Designing a minibinder against a response regulatory domain

How can a small protein cover a greasy patch that is crowded with negative charge? That was the problem posed by this site on a response regulatory domain-containing protein from Methylobacteriaceae, where a helix and a nearby loop presented methionine, leucine, phenylalanine and proline among glutamates and aspartates.

The target sequence was: MTDAPNAKTALVVEDEMLFRLEVRDLLEAEGYAVVEAGNAAQALERLDEGVVLVVTDVRMPGSMDGLALAREVTRRRTDVAVVVVSAQMTPRPGDLPEHVPFVERPFLEKGFHAALDRAEAARTTRR

The starting binder, a helical protein of 79 residues, was: SSEDEEKIRRLKKLFRSFIAELESIYRYAGRFTDEEIKELLKRFIRRFIRAIILILGGDDGDDEELLEFLFELFDELLD

The predicted pose of the binder on its target:
């Protein structure tokens, strides 16, 4: 990819199609190439070296929820920004790694972008 | 056919999600101005239409023209 910026890849983790498309649309508008996963296990399989951002919903089918996924991604990849989307609860202190923002639903585009900025700032500080 | 049964199952799940999202927007409407509610609804409707097309059309880009047509129709109705 010598003539164009490298695509930045975001992994969107959400089992509900409507919510997944919402996040996908917002991330594509920000220039991300988007990879989707319907649960945490699939997300971990798709966490390739090109992924720089994970956006996950808290509630998902399976044995691992989005809070656990956020912790696991942060543990495995300090070079990956993480954003958590929450519908019905504010994560408690300690539920999320430090500097992992959350976004409550329903959310405005500006609220989502603010969370992306915070997650990206935390990622670049850790280089 | 079993393909049609799967599409119906996915559409039913999609409609449940559609209703749940509308209820959420209504429940939390007090957090937002009228213009912000409009933004939420327009983005939500666009996603719903796209999801229907993806479930029914499956695997090609021919549905992009249909999506644009349906979105333009809804956009006029919301304005």
């Amino acid at each position: 990819m010598t003539d164009a910026p490298n695509a930045k890849t975001a992994l969107v983790v959400e089992d509900e199609m409507l919510f997944r498309l919402e996040v996908r649309d917002l991330l594509e508008a920000e220039g991300y190439a988007v990879v989707e996963a319907g649960n945490a296990a699939q997300a971990l399989e798709r966490l390739d070296e090109g992924v720089v951002l994970v956006v996950t919903d808290v509630r998902m089918p399976g044995s691992m929820d989005g809070l656990a996924l956020a912790r696991e991604v942060t543990r495995r990849r300090t070079d990956v920004a993480v954003v958590v989307v929450s519908a019905q609860m504010t994560p408690r202190p300690g539920d999320l790694p430090e500097h992992v923002p959350f976004v409550e639903r329903p959310f405005l585009e500006k609220g989502f972008h603010a969370a992306l900025d915070r997650a990206e700032a935390a990622r670049t500080t850790r280089r | 056919s079993s393909e049609d049964e799967e599409k119906i199952r996915r559409l039913k799940k999609l409609f449940r999600s559609f209703i749940a999202e509308l209820e959420s927007i209504y429940r939390y409407a007090g957090r937002f101005t009228d213009e912000e509610i409009k933004e939420l609804l327009k983005r939500f409707i666009r996603r719903f239409i796209r999801a229907i097309i993806l479930i029914l059309g499956g695997d090609d880009g021919d549905d992009e023209e249909l999506l644009e047509f349906l979105f333009e129709l809804f956009d006029e109705l919301l304005d």

All structures and effects on binding were computed with a model, and none was measured. Each mutant of the binder was made from the running best and compared with it.

1. S17E, in the first helix, increased predicted affinity and became the running best. Serine had hydrogen-bonded to target E16; glutamate lay against that residue and hydrogen-bonded to the backbone of target M17 and L18. These residues began a helix, where free backbone amides probably suited a carboxylate despite the neighboring acid.

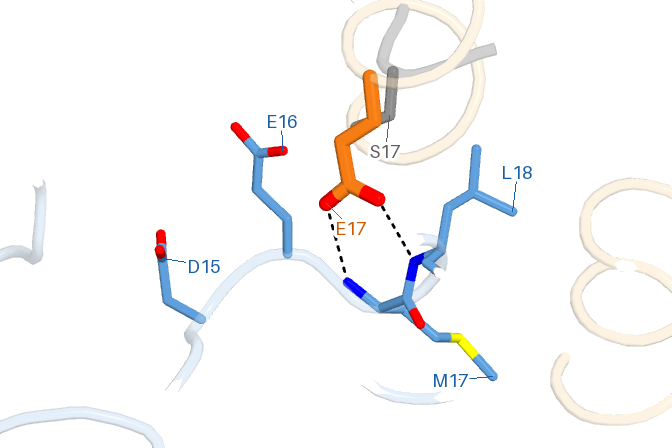
S17E beside target D15, E16, M17 and L18, with the old side chain gray, the new one orange and target residues blue. The close-ups each come from a single predicted structure, whose polar contacts are dashed; the description keeps to bonds found in a majority of the models.

2. E17Y with R27H brought a large predicted loss. Tyrosine hydrogen-bonded to target E16 but gave up both backbone bonds, a likely cause. Histidine, further along the first helix, lost a marginal contact with target Q88, and its share could not be separated.

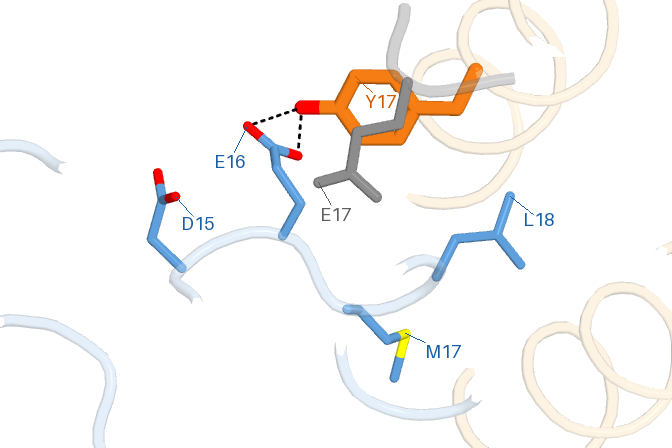
E17Y with target D15, E16, M17 and L18.

3. D34E, in the second helix, left predicted binding about the same and was not kept. Neither acid made lasting contact with the target, so the extra length apparently had nothing to reach.

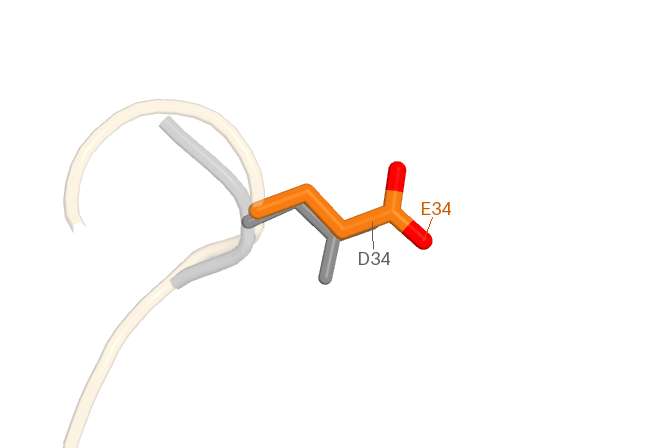
D34E, with no target residue close enough to draw.

4. E17K was disfavored by the calculation. Lysine still rested against target E16, but the bonds to the target backbone disappeared. This single mutation suggested that accepting hydrogen bonds mattered more here than complementing the nearby negative charge.

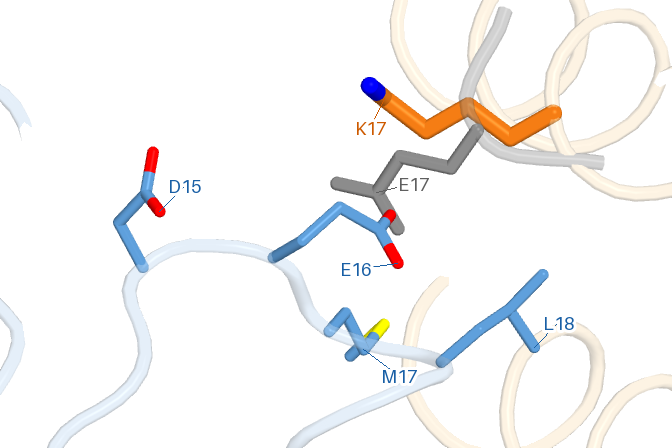
E17K with target D15, E16, M17 and L18.

5. T33S, R50K and A51M together produced no clear predicted change and were set aside. The binder's loop residue 33 stayed off the interface, and lysine preserved the salt bridge to target D25. Methionine reached beyond target M17 to L18 and L21, but binder L54 lost its contact with M17, perhaps an even trade.

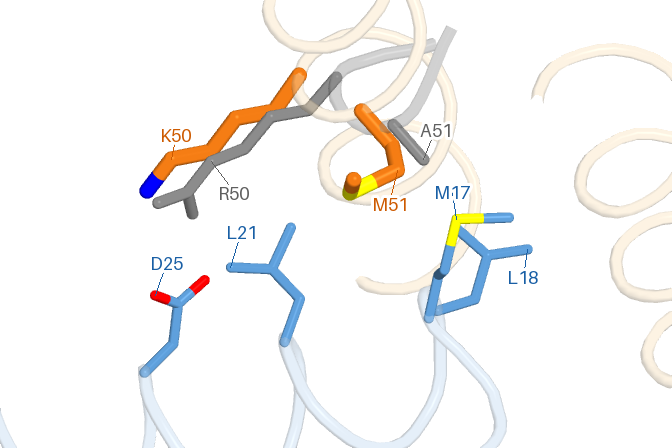
A51M and R50K with target M17, L18, L21 and D25.

6. With Y28N, R47S and D62E, the modelled interface improved, and all three were carried forward. The smaller asparagine still touched target P106, serine still touched target L21 and E22, and the binder's loop residue 62 remained unengaged. Binder R43 settled against target L26 and F107, although binder R31 lost its salt bridge to target E104. Trimming bulk may have allowed a closer fit, but no mutation could be credited alone.

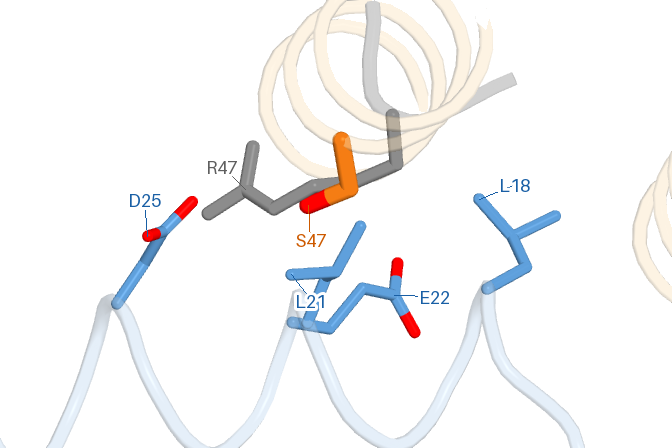
R47S with target L18, L21, E22 and D25.

7. R10M, F48L and R50K left predicted affinity essentially level, and the running best stood. Leucine took over phenylalanine's contact with target L18, and lysine kept the pairing with target D25, so both preserved the local chemistry. Binder position 10 gave up only a glancing touch on target M17.

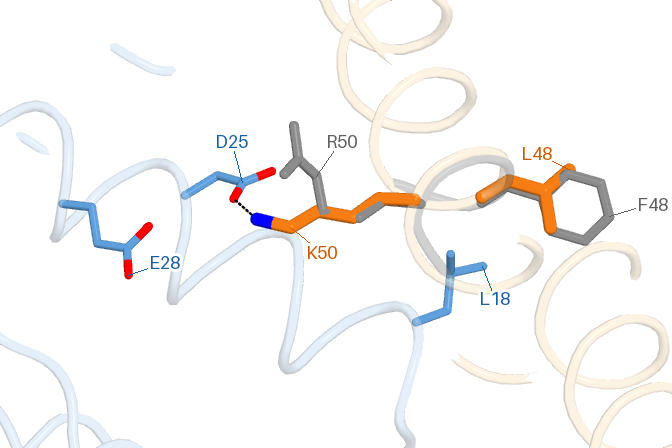
R50K and F48L with target L18, D25 and E28.

8. E17H with R31W reduced predicted binding. Like tyrosine, histidine hydrogen-bonded to target E16 instead of the backbone of M17 and L18. Tryptophan lost arginine's contact with target E104 and its bond to the P106 backbone, so either mutation could have contributed.

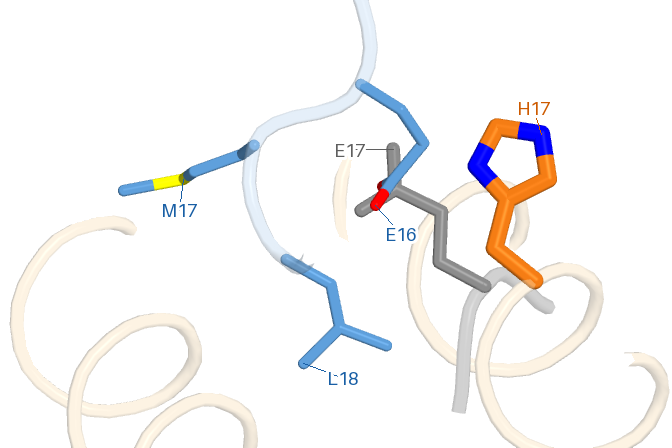
E17H with target E16, M17 and L18.

9. R10K was neutral in the calculation and was not adopted. Arginine had only grazed target M17, and lysine found no stable partner, consistent with a position at the margin of the interface.

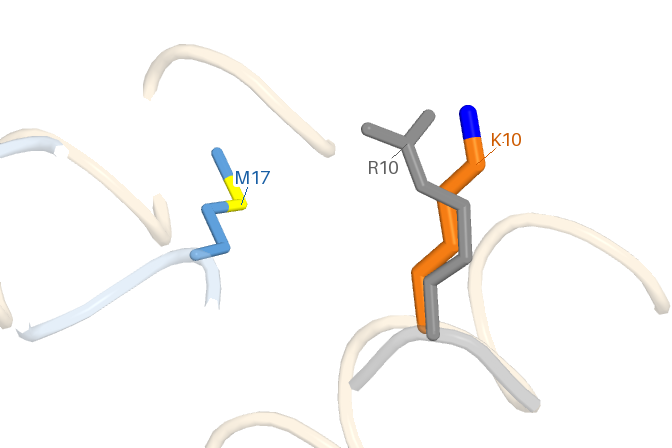
R10K with target M17.

10. Under R43E and L54Q, both in the second helix, the modelled interface deteriorated. Arginine had lain against target L26 and F107 and bonded to the F107 backbone; glutamate lost these contacts and faced the like charge of target E109. The polar glutamine kept target M17 but lost L21. Both repulsion and poorer hydrophobic cover were plausible causes.

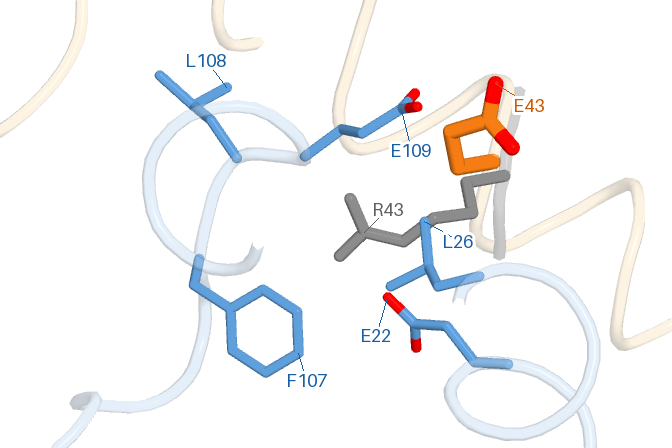
R43E with target E22, L26, F107, L108 and E109.

11. R50K by itself made no appreciable difference to predicted affinity, so arginine stayed. Both residues formed the salt bridge to target D25, suggesting that either positive side chain served.

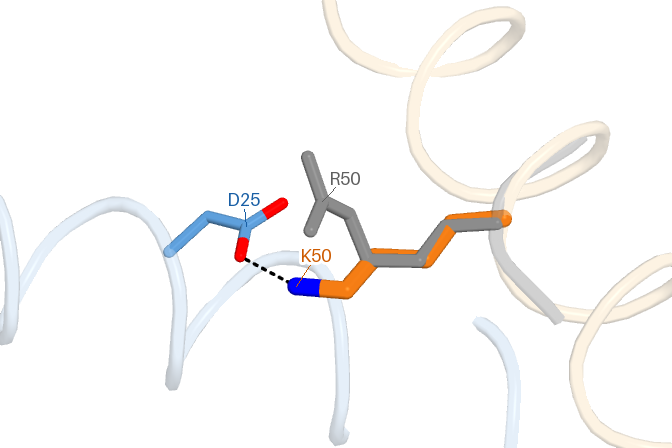
R50K with target D25.

12. R10K, E36N and A51G sharply decreased predicted affinity. The model could not place this binder reliably, so its new contacts were unknown. Previously, binder E36 had touched target L108 and paired with target K110, while binder A51 had rested on target M17. Since R10K alone was neutral, suspicion fell on the lost charge, the helix-loosening glycine, or both.

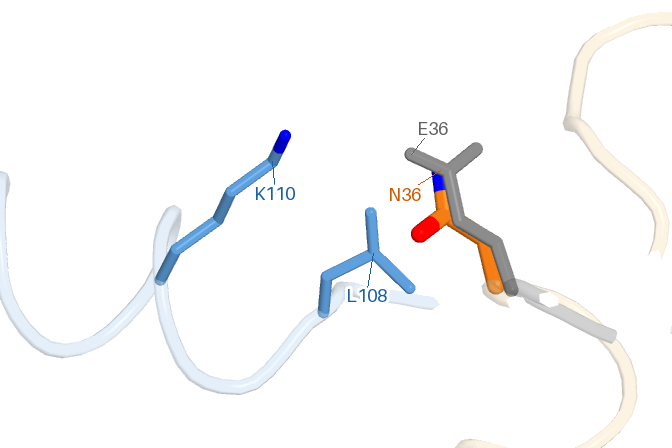
E36N, laid onto the earlier design's pose, with target L108 and K110.

13. After R31N, predicted binding was virtually unchanged, and the mutation was left behind. Asparagine lost the contacts with target E104 and P106, and the salt bridge from binder E36 to target K110 also vanished. Those contacts therefore seemed dispensable, which cast more suspicion on E17H and A51G in the earlier mutants.

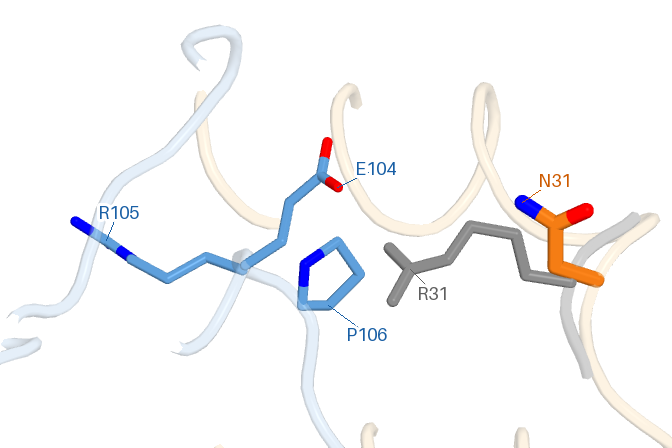
R31N with target E104, R105 and P106.

14. E17M with S47R was strongly disfavored by the calculation. The restored arginine gained a salt bridge to target E22 and a bond to the L18 backbone, but binder R43 left target L26. Methionine touched target E16 and L18 without glutamate's backbone bonds. Their loss, possibly compounded by the added bulk at binder position 47, seemed to outweigh the new contacts.

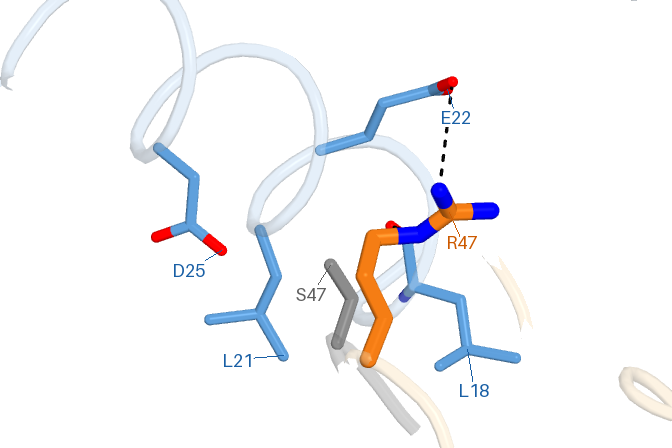
S47R with target L18, L21, E22 and D25.

15. E17K, E21F and L54F greatly reduced predicted binding. Lysine now formed a salt bridge with target E16, yet again lacked the backbone bonds. Binder F21 lost glutamate's pairing with target R105 and found no replacement, while binder F54 retained target M17 but not L21. Several losses may have added up.

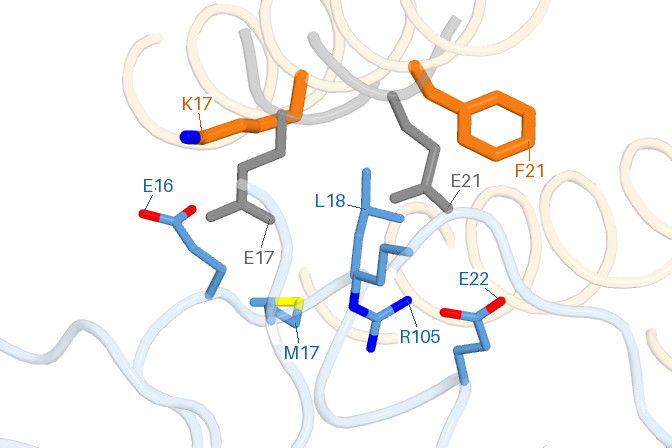
E17K and E21F with target E16, M17, L18, E22 and R105.

16. F44L with G57F, both in the second helix, gave a predicted gain and became the running best. Leucine kept the contact with target L18, and its backbone hydrogen-bonded to target E22; binder F18 also came against L18. The smaller side chain may have eased the fit. Binder position 57 made no lasting target contact before or after, but an indirect contribution could not be excluded.

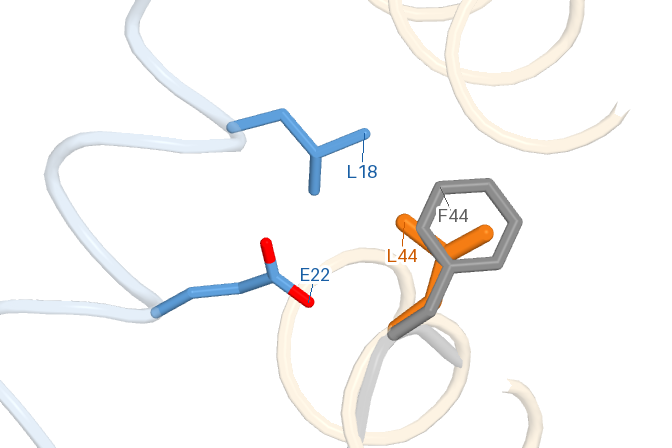
F44L with target L18 and E22.

17. F15Y with E65G was neither favored nor disfavored by the calculation, and neither mutation was kept. These positions, in the first and third helices, did not steadily engage the target with either side chain.

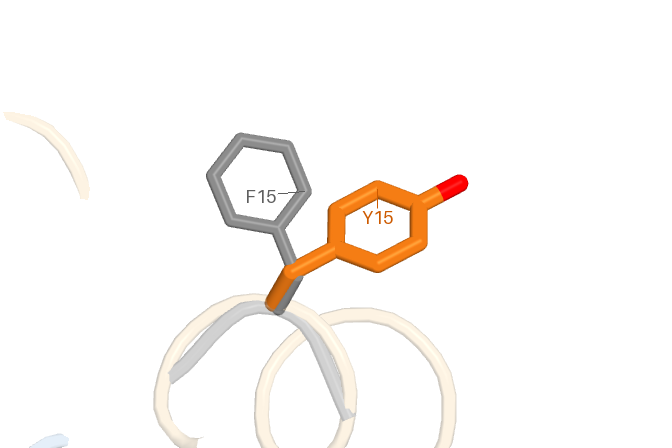
F15Y, with no target residue close enough to draw.

The overall best was mutant 16, carrying S17E, Y28N, F44L, R47S, G57F and D62E. Its interface was confidently modelled, and its predicted binding was far better than at the start.

Its sequence was: SSEDEEKIRRLKKLFREFIAELESIYRNAGRFTDEEIKELLKRLIRSFIRAIILILFGDDGEDEELLEFLFELFDELLD

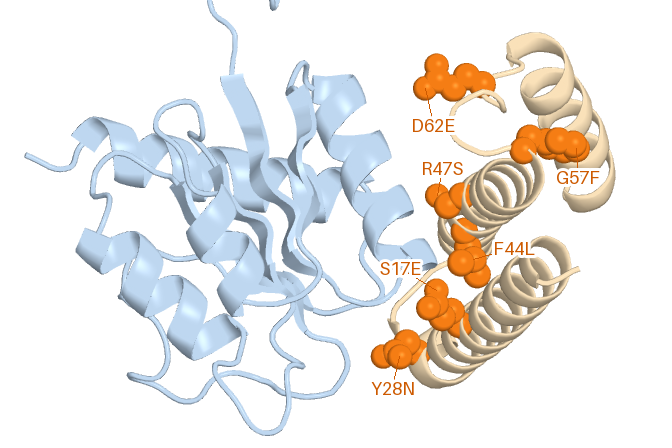
The whole final complex, with the target pale blue, the binder pale orange and side chains that differ from the start as orange spheres.

What did this target want from a binder? Most clearly, the predictions favored glutamate at binder position 17, accepting hydrogen bonds from the backbone of target M17 and L18. Every mutant that replaced it fared worse, although only lysine was tried alone. The favored design covered target M17, L18 and L21 with hydrophobic side chains at binder positions 14, 18, 44, 51, 54 and 55, and target P106 and L108 with binder F32 and L40, though several of these were never varied. Around them, binder R43 engaged target E22, L26 and F107, binder E21 paired with target R105, and either arginine or lysine at binder position 50 met target D25.

Smaller residues at binder positions 28, 44 and 47 were favored, but only as parts of combined mutants. With the same caution, the predictions argued against an acid at binder position 43, glycine at 51, and glutamine or phenylalanine at 54. Above all, they argued against trading hydrogen bonds to the target's backbone for a positive charge merely because the surface was acidic.